The binder covered a mostly helical surface of a bacterial thymidylate kinase-like domain-containing protein, where leucine, isoleucine and phenylalanine side chains lay alongside lysines and arginines. Every structure and every effect on binding described here was computed, not measured, and rests on how a predictive model judged the interface.

Target sequence: MKIISISGLDGSGKSTQAKMLQDFFEKKGKQTYYFHAVQFSVPQALKSFFKKHCLICKLFGKCKVGSDNKPKRGSIETGEKPGVTKAGCIGISLRKIAFIIDVVRFKFLKKKLTRNGIDFLITDRYFYDTVVNISYLENRNTPSKIERYIPQADAAFYLKIQPESIMTRPRVPEQGLQYLKDKKKLYDMFSSLWNFQIIDASLPPEKLFEKILTELKKS

Starting minibinder, 92 residues: MSDSDFRIQLVFLADFTEEQKEFLRKYFKDNYDVDVEFIPKSEVEGKSPEEIVKLAIKRFPGYDVYILVYEGGGLILYDVDSDSILEIPPEN

Structure prediction before any mutation:
């Protein structure tokens, strides 16, 4: 079974391309499976409980609030990215444990899909996107050590697009333009580490898809 | 597309109050459908990963995967079917 991952900013066209890949391979008589990595959320009430009881500090030691942050070089943006709070640090630690749980569950899913004759696992987000989000929340320019445990994709695509182009689309993230700019920097920096195949996602969906198919033929 | 029929046991290798234990049990059950238990730090000091895994299975039997969390954030993953141990070091 081959794993094809599609990563990038919210609004970059990941779901559209994943569906187009499924339709393409299924027309060729291949069996496909759609995988969507679910983002973990921590309700504010749970964050307050963990903060009050210092529970995460006991498990993971003291969180280094602001000490791991790198200032943005030459950035004139609003600077609205908040520093890491104690409640934010707790949420980050819980996300790391959740990542490992999801990796374990994925290992068993992969065995099951291979046994059932699935040819292609096609992802709309993958564990790469989870590690990017953790680094964003930590205010870090390096991935967490948990990135070593990402189940490697056979082809890993990064749908690269300017944040400004996303802001003109119907589903704009509530966090706004600066959120997208900050996350794009992480995707761009990590793309070399993970050997992403970078695809220009400003193209129309059909042309974007043709480029993905061209890159799949090279592997 | 349902969850796998396999069961995960999360085990914290640290000392917690009963209130803290109940909170962690509920949190991981509600959000991840994962059972949570605890082994006191004194019972794991000086033991190998293999010894700690055997202790966890003996005390909390009937799971397909065990995820053991050290104080400081290191992890042990144990898969019962493959009899394989994977260690994940803590963050620096």
């Amino acid at each position: 079974m081959k794993i094809i991952s599609i990563s990038g900013l919210d609004g970059s066209g990941k779901s559209t391309q994943a569906k187009m890949l499924q339709d393409f391979f299924e027309k060729k008589g291949k069996q496909t499976y759609y995988f969507h990595a679910v983002q973990f959320s921590v309700p504010q009430a749970l964050k307050s409980f963990f903060k009050k009881h210092c529970l995460i500090c006991k498990l993971f030691g003291k969180c280094k609030v602001g000490s791991d942050n790198k200032p943005k070089r030459g950035s004139i943006e609003t600077g609205e990215k908040p520093g890491v709070t104690k409640a934010g640090c707790i949420g980050i630690s819980l996300r790391k444990i959740a990542f490992i749980i999801d990796v374990v569950r994925f290992k068993f899913l992969k065995k099951k899909l291979t046994r059932n004759g699935i040819d292609f696992l096609i992802t709309d987000r993958y564990f790469y996107d989870t590690v990017v989000n953790i680094s964003y929340l930590e205010n870090r320019n390096t991935p967490s050590k948990i990135e070593r445990y990402i189940p490697q994709a056979d082809a890993a695509f990064y749908l690269k697009i300017q944040p400004e182009s996303i802001m003109t689309r119907p589903r704009v993230p509530e966090q706004g333009l600066q959120y997208l700019k900050d996350k794009k920097k992480l995707y761009d920096m990590f793309s070399s580490l993970w050997n992403f195949q970078i695809i220009d996602a400003s193209l129309p969906p059909e042309k974007l898809f043709e480029k993905i198919l061209t890159e799949l033929k090279k592997s | 597309m349902s969850d796998s029929d396999f069961r995960i046991q999360l085990v914290f290798l640290a000392d917690f109050t009963e209130e803290q234990k109940e909170f962690l049990r509920k949190y991981f059950k509600d959000n991840y459908d994962v059972d949570v238990e605890f082994i006191p730090k004194s019972e794991v000091e000086g033991k190998s990963p293999e010894e700690i895994v055997k202790l966890a299975i003996k005390r909390f039997p009937g799971y397909d995967v065990y995820i053991l969390v050290y104080e400081g954030g290191g992890l042990i993953l144990y898969d019962v079917d493959s009899d394989s141990i994977l260690e994940i070091p803590p963050e620096n």

Each candidate was built from the parent sequence, meaning the best design up to that point, and compared with it. All changes were made in the binder.

The first candidate, E91A, shortened a loop glutamate that had rested against target S144 and K145, hydrogen bonding to the serine and to the lysine backbone. With this change, binding was predicted to be far poorer. The binder could not be placed reliably, probably because alanine cannot supply those side-chain hydrogen bonds.

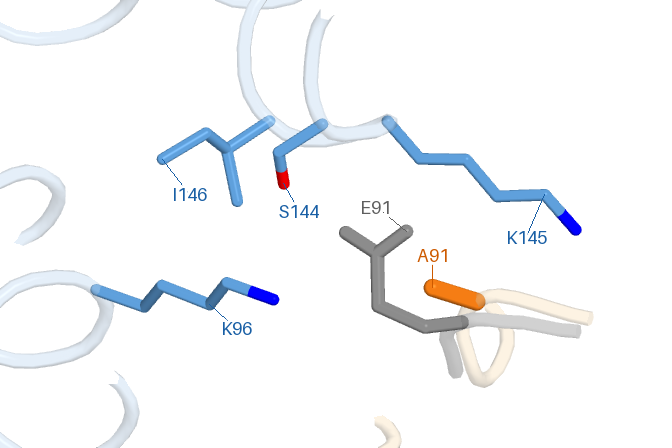
E91A laid onto the parent's pose near target K96, S144, K145 and I146, with the old side chain gray, the new one orange and target residues blue. Only one of the repeated predictions is pictured each time, with dashes for its possible hydrogen bonds; the discussion ignores those that don't recur across predictions.

G72L replaced a loop glycine that had shared a backbone hydrogen bond with target L59. Predicted affinity stayed near that of the parent sequence, which was retained. The leucine only grazed target C57, L59, F60 and G61, apparently burying too little surface to matter. Elsewhere, binder E91 gained a salt bridge to target K96.

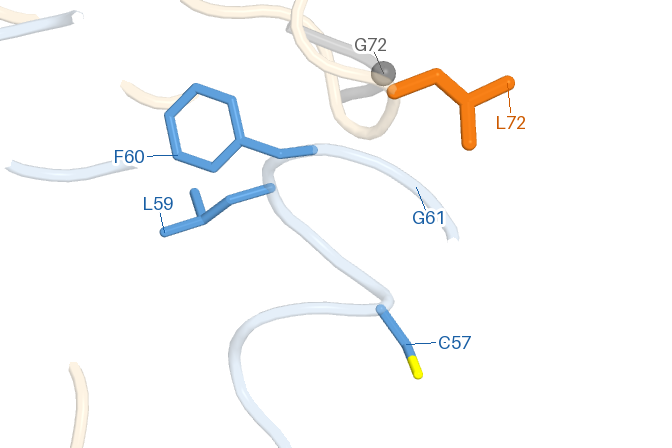
G72L with target C57, L59, F60 and G61.

E91H put histidine in place of the glutamate bonded to target S144 and K145. Following this change, the modelled complex showed severely impaired binding. No dependable pose emerged, suggesting that a polar ring could not stand in for a flexible, negatively charged side chain.

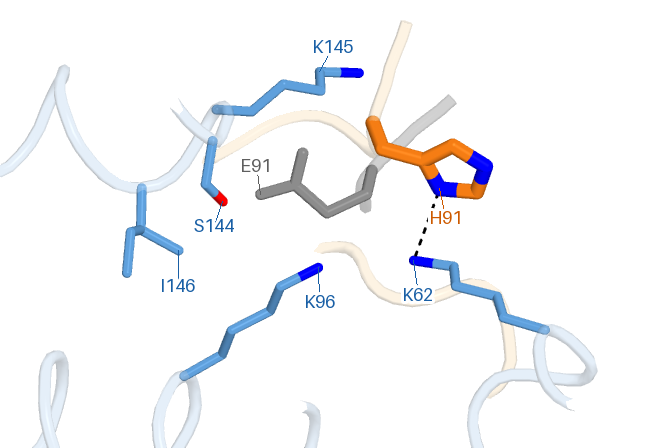
E91H with target K62, K96, S144, K145 and I146.

G72D introduced aspartate at the glycine whose backbone had paired with target L59. The computed consequence for complex formation was a gain, and this candidate became the parent sequence. The aspartate made no lasting target contact. Binder E91 gained its salt bridge to target K96, but that had also happened with G72L, so the contacts did not explain the improvement.

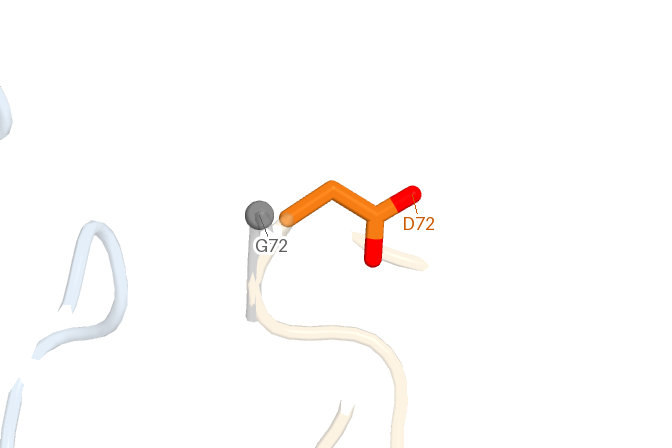
G72D, with the old binder laid onto the new pose and no target residue near enough to draw.

F16Y added a hydroxyl to a loop phenylalanine that, in the current parent sequence, lay against target I90. The change seemed to help predicted binding and was carried forward. The tyrosine met target F60 and the binder shifted, bringing its E19 against target L59, its Q20 into a hydrogen bond with that leucine's backbone, and its F23 against target L55. The benefit may have come from this reseating of the binder's first helix.

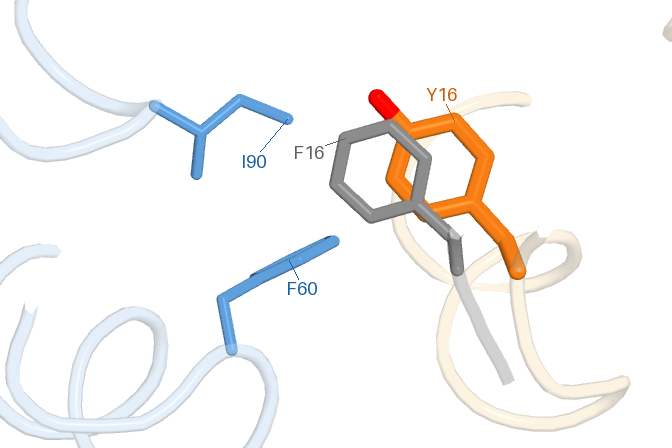
F16Y with target F60 and I90.

E91K reversed the charge of the glutamate, which now paired with target K96 as well as bonding to S144 and K145. What it did, basically, was reduce predicted binding sharply. The model found no convincing arrangement, plausibly because the new lysine lost the acid's interactions and faced like charges.

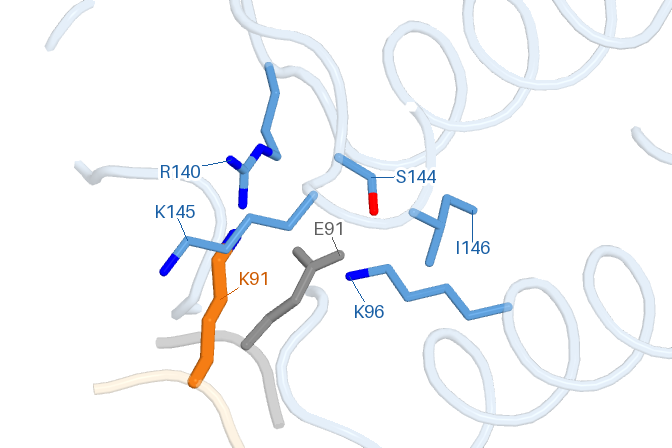
E91K laid onto the parent's pose near target K96, R140, S144, K145 and I146.

Y32F removed the hydroxyl from a helix tyrosine that had touched target A98 and hydrogen bonded through its backbone to target R105. With phenylalanine there, binding was expected to be much poorer. The residue kept both contacts and added target F40 and I101, but the binder shifted, and its Y16, E19 and Q20 lost contacts with target F60 and L59. Those distant losses probably outweighed the extra local packing.

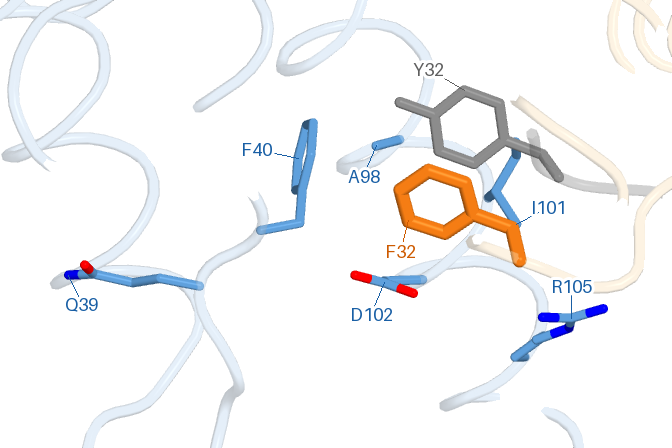
Y32F with target Q39, F40, A98, I101, D102 and R105.

L10Y enlarged a leucine in the first strand that had sat against target I97. Predicted affinity fell far below that of the parent sequence. The binder's placement became uncertain, perhaps because a bulky ring with a polar tip did not fit the space the leucine had filled.

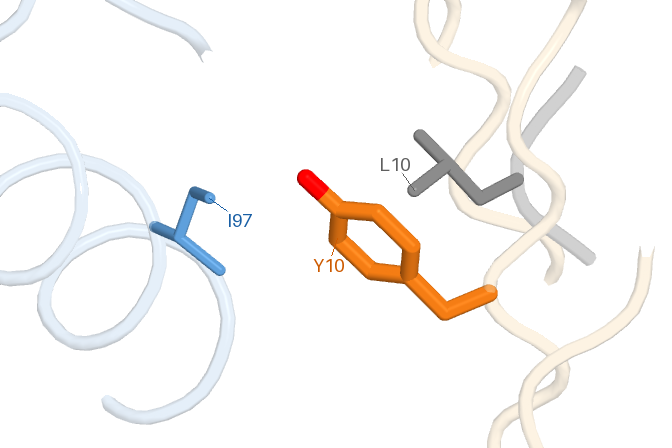
L10Y with target I97.

S2D altered a serine near the amino terminus that had no regular partner on the target. Afterward the modelled complex showed essentially unchanged binding, and the change was dropped. The aspartate merely brushed target K112, likely too loosely to form a useful charge pair. Binder P90 also gained a backbone hydrogen bond to target K145.

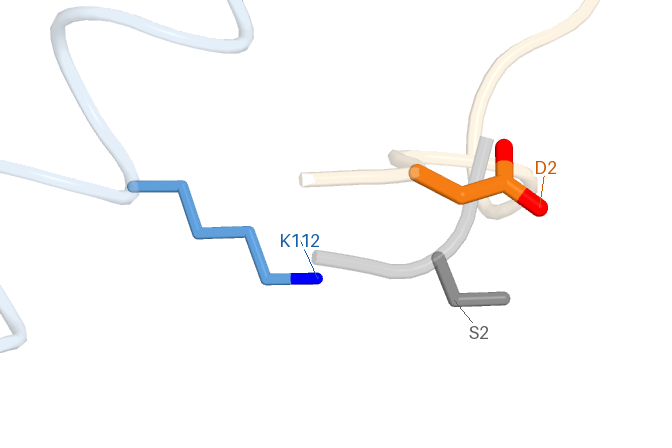
S2D with target K112.

L75R placed arginine in the fourth strand, where leucine had leaned on target I100. The predicted consequence was a large loss of binding. The arginine made only glancing contact with target S93, K96, I97 and I100, and binder E91 lost its packing against target K96. A positive charge probably suited neither the isoleucines nor the neighboring lysine.

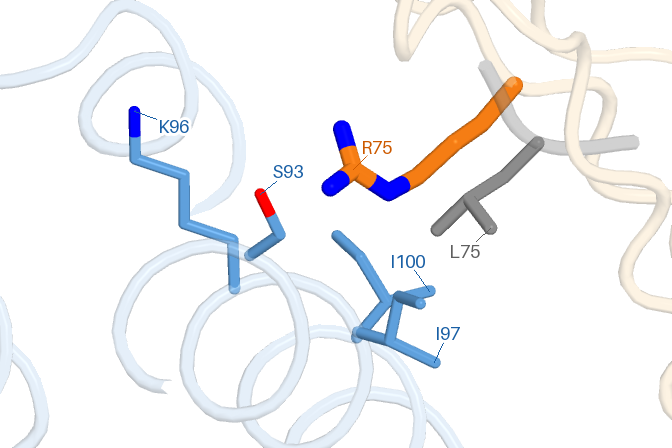
L75R with target S93, K96, I97 and I100.

Y32T exchanged the tyrosine beside target A98 and R105 for a small, branched residue. In the prediction this seemed to hurt badly, and no trustworthy pose remained. Threonine lacks the ring and tends to sit poorly in helices. Together with Y32F, the result suggested that the position needed the whole tyrosine.

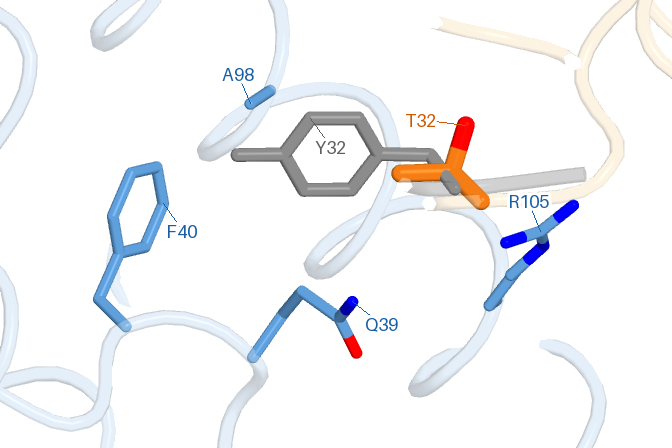
Y32T laid onto the parent's pose near target Q39, F40, A98 and R105.

F28W enlarged a helix ring that had nestled among target L94, I97 and I101. In essence, it left predicted binding as it was, and the parent sequence stood. Tryptophan kept those contacts and reached target A98, while binder Y27 met target F49. Binder D33 lost its backbone hydrogen bond to target R105, so gains and losses may have cancelled.

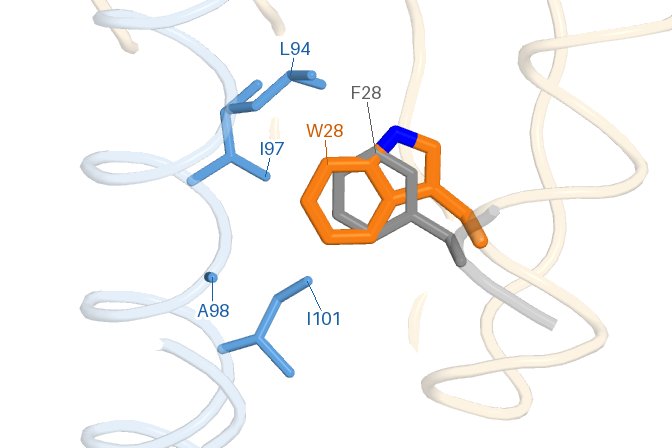
F28W with target L94, I97, A98 and I101.

L24F put an aromatic ring on the same helix, where leucine had contacted target F60. With this change, binding was predicted to be comparable, and leucine stayed. The phenylalanine touched target L94 as well as F60, but the smaller residue apparently covered this nonpolar patch well enough.

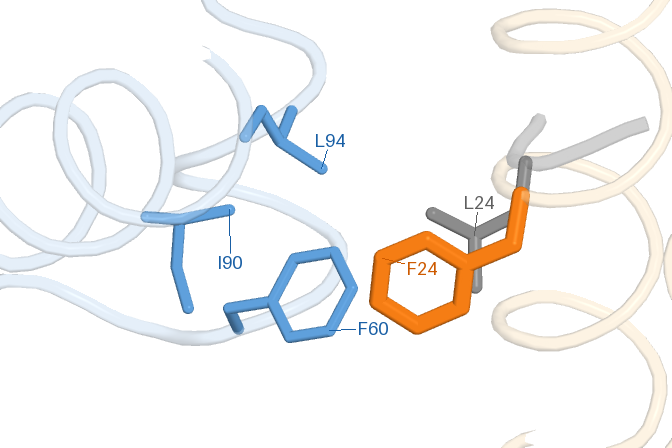
L24F with target F60, I90 and L94.

M1D replaced the terminal methionine, which had lain against target L109. Computed affinity held at about the level of the parent sequence, and the change was not kept. The aspartate skimmed target K112, while binder Q20 gained packing against target L59 and binder P90 a backbone hydrogen bond to target K145. As with S2D, the terminus appeared to contribute little.

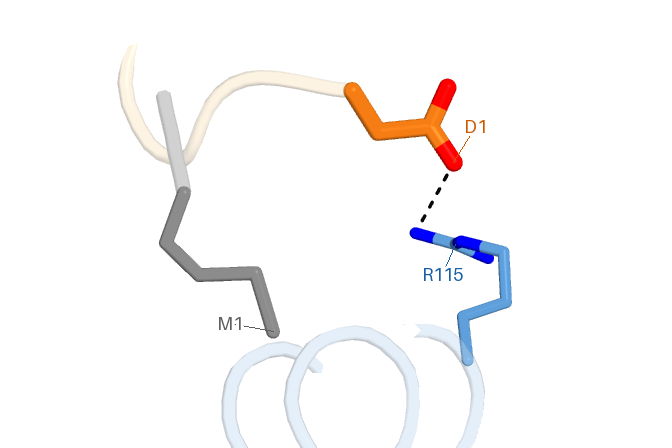
M1D near target R115, with the old binder laid onto the new pose.

V69D brought an acid into the third strand, where valine had touched target I97. Following the change, the complex showed much the same predicted binding, so valine remained. The aspartate still met I97, binder L75 lost contact with target I100, and binder P90 gained a backbone hydrogen bond to target K145. The contacts did not explain why a charge was tolerated here.

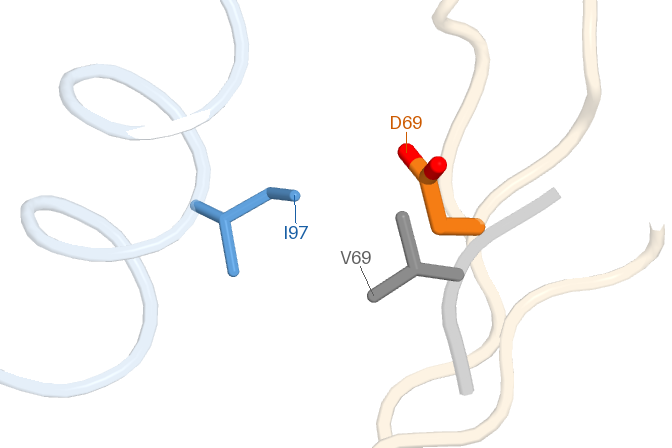
V69D with target I97.

Y16F and L77M were made together, at a tyrosine that had touched target F60 and a fourth-strand leucine that had touched target V104. Their computed consequence for complex formation was a loss. F16 moved to target L55 and L59, and M77 scarcely reached target I100 and V104. In the shifted pose, binder E19 and Q20 gave up contacts with target L59 and F60, while Q20 met target L55 and binder F23 met target L46 and F50. Undoing F16Y plausibly contributed, though the two effects could not be separated.

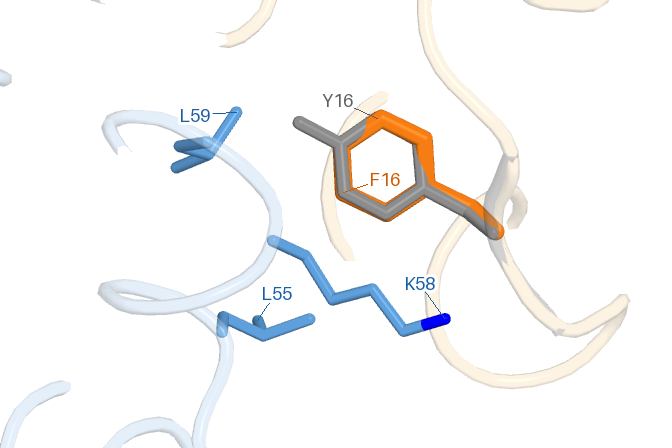
Y16F near target L55, K58 and L59, with the old binder laid onto the new pose.

E91V substituted a nonpolar side chain for the glutamate that engaged target K96, S144 and K145. The change seemed to hurt predicted binding greatly, leaving the binder without a well-defined position. Valine, like alanine, histidine and lysine, lacks the carboxylate that presumably anchored this loop.

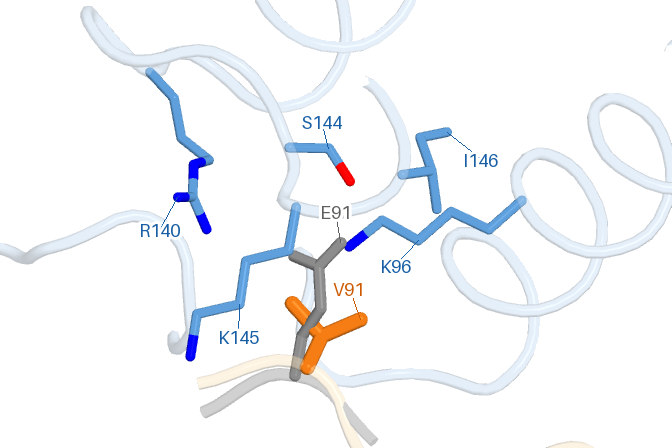
E91V laid onto the parent's pose near target K96, R140, S144, K145 and I146.

L75M and S82E were combined, altering the leucine against target I100 and a loop serine with no stable target contact. What the pair did was boost predicted binding, and both were kept. Methionine spanned target I97 and I100, while the glutamate formed salt bridges with target K107 and K111. Broader nonpolar packing and complementary charge could each have helped, but neither change was tested alone.

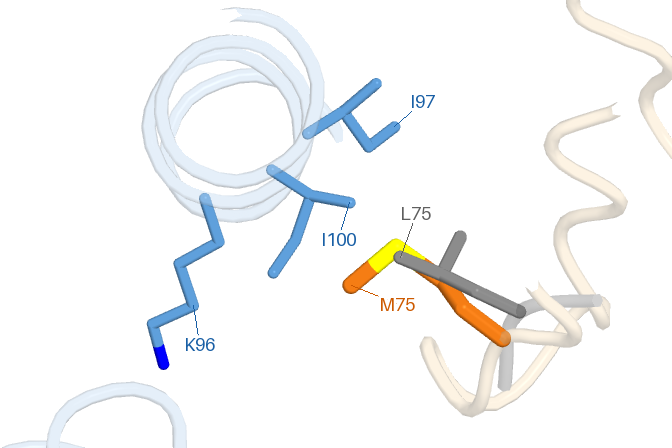
L75M with target K96, I97 and I100.

The best design overall carried G72D, F16Y, L75M and S82E. It was predicted to bind far better than the starting sequence, with a confidently modelled interface.

Final sequence: MSDSDFRIQLVFLADYTEEQKEFLRKYFKDNYDVDVEFIPKSEVEGKSPEEIVKLAIKRFPGYDVYILVYEDGGMILYDVDEDSILEIPPEN

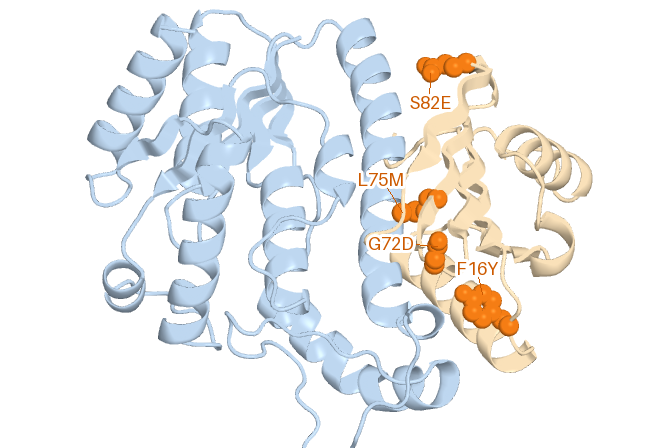
The whole final complex, with the target pale blue, the binder pale orange and side chains that differ from the start as orange spheres.

The predictions favored a binder that covered target L94, I97, I100, I101 and V104 with nonpolar side chains, supplied here by L10, F28, I67, M75 and L77. They preferred tyrosine to phenylalanine at binder positions 16 and 32, in a pose that set the first helix against target L59 and F60. Around this core they favored acids facing basic target residues. Binder E91, which in the final model bridged to target K96 and R140, accepted none of the replacements tried, and binder D79 and E82 paired with the target's K107 and K111 patch. Aspartate was also favored at binder position 72, despite having no steady contact.

The changes to avoid, by these predictions, were removing the acid at binder position 91, putting arginine at 75 or tyrosine at 10, and trading Y32 for phenylalanine or threonine. Larger side chains at 24 and 28 and acids at the amino terminus brought no clear predicted benefit.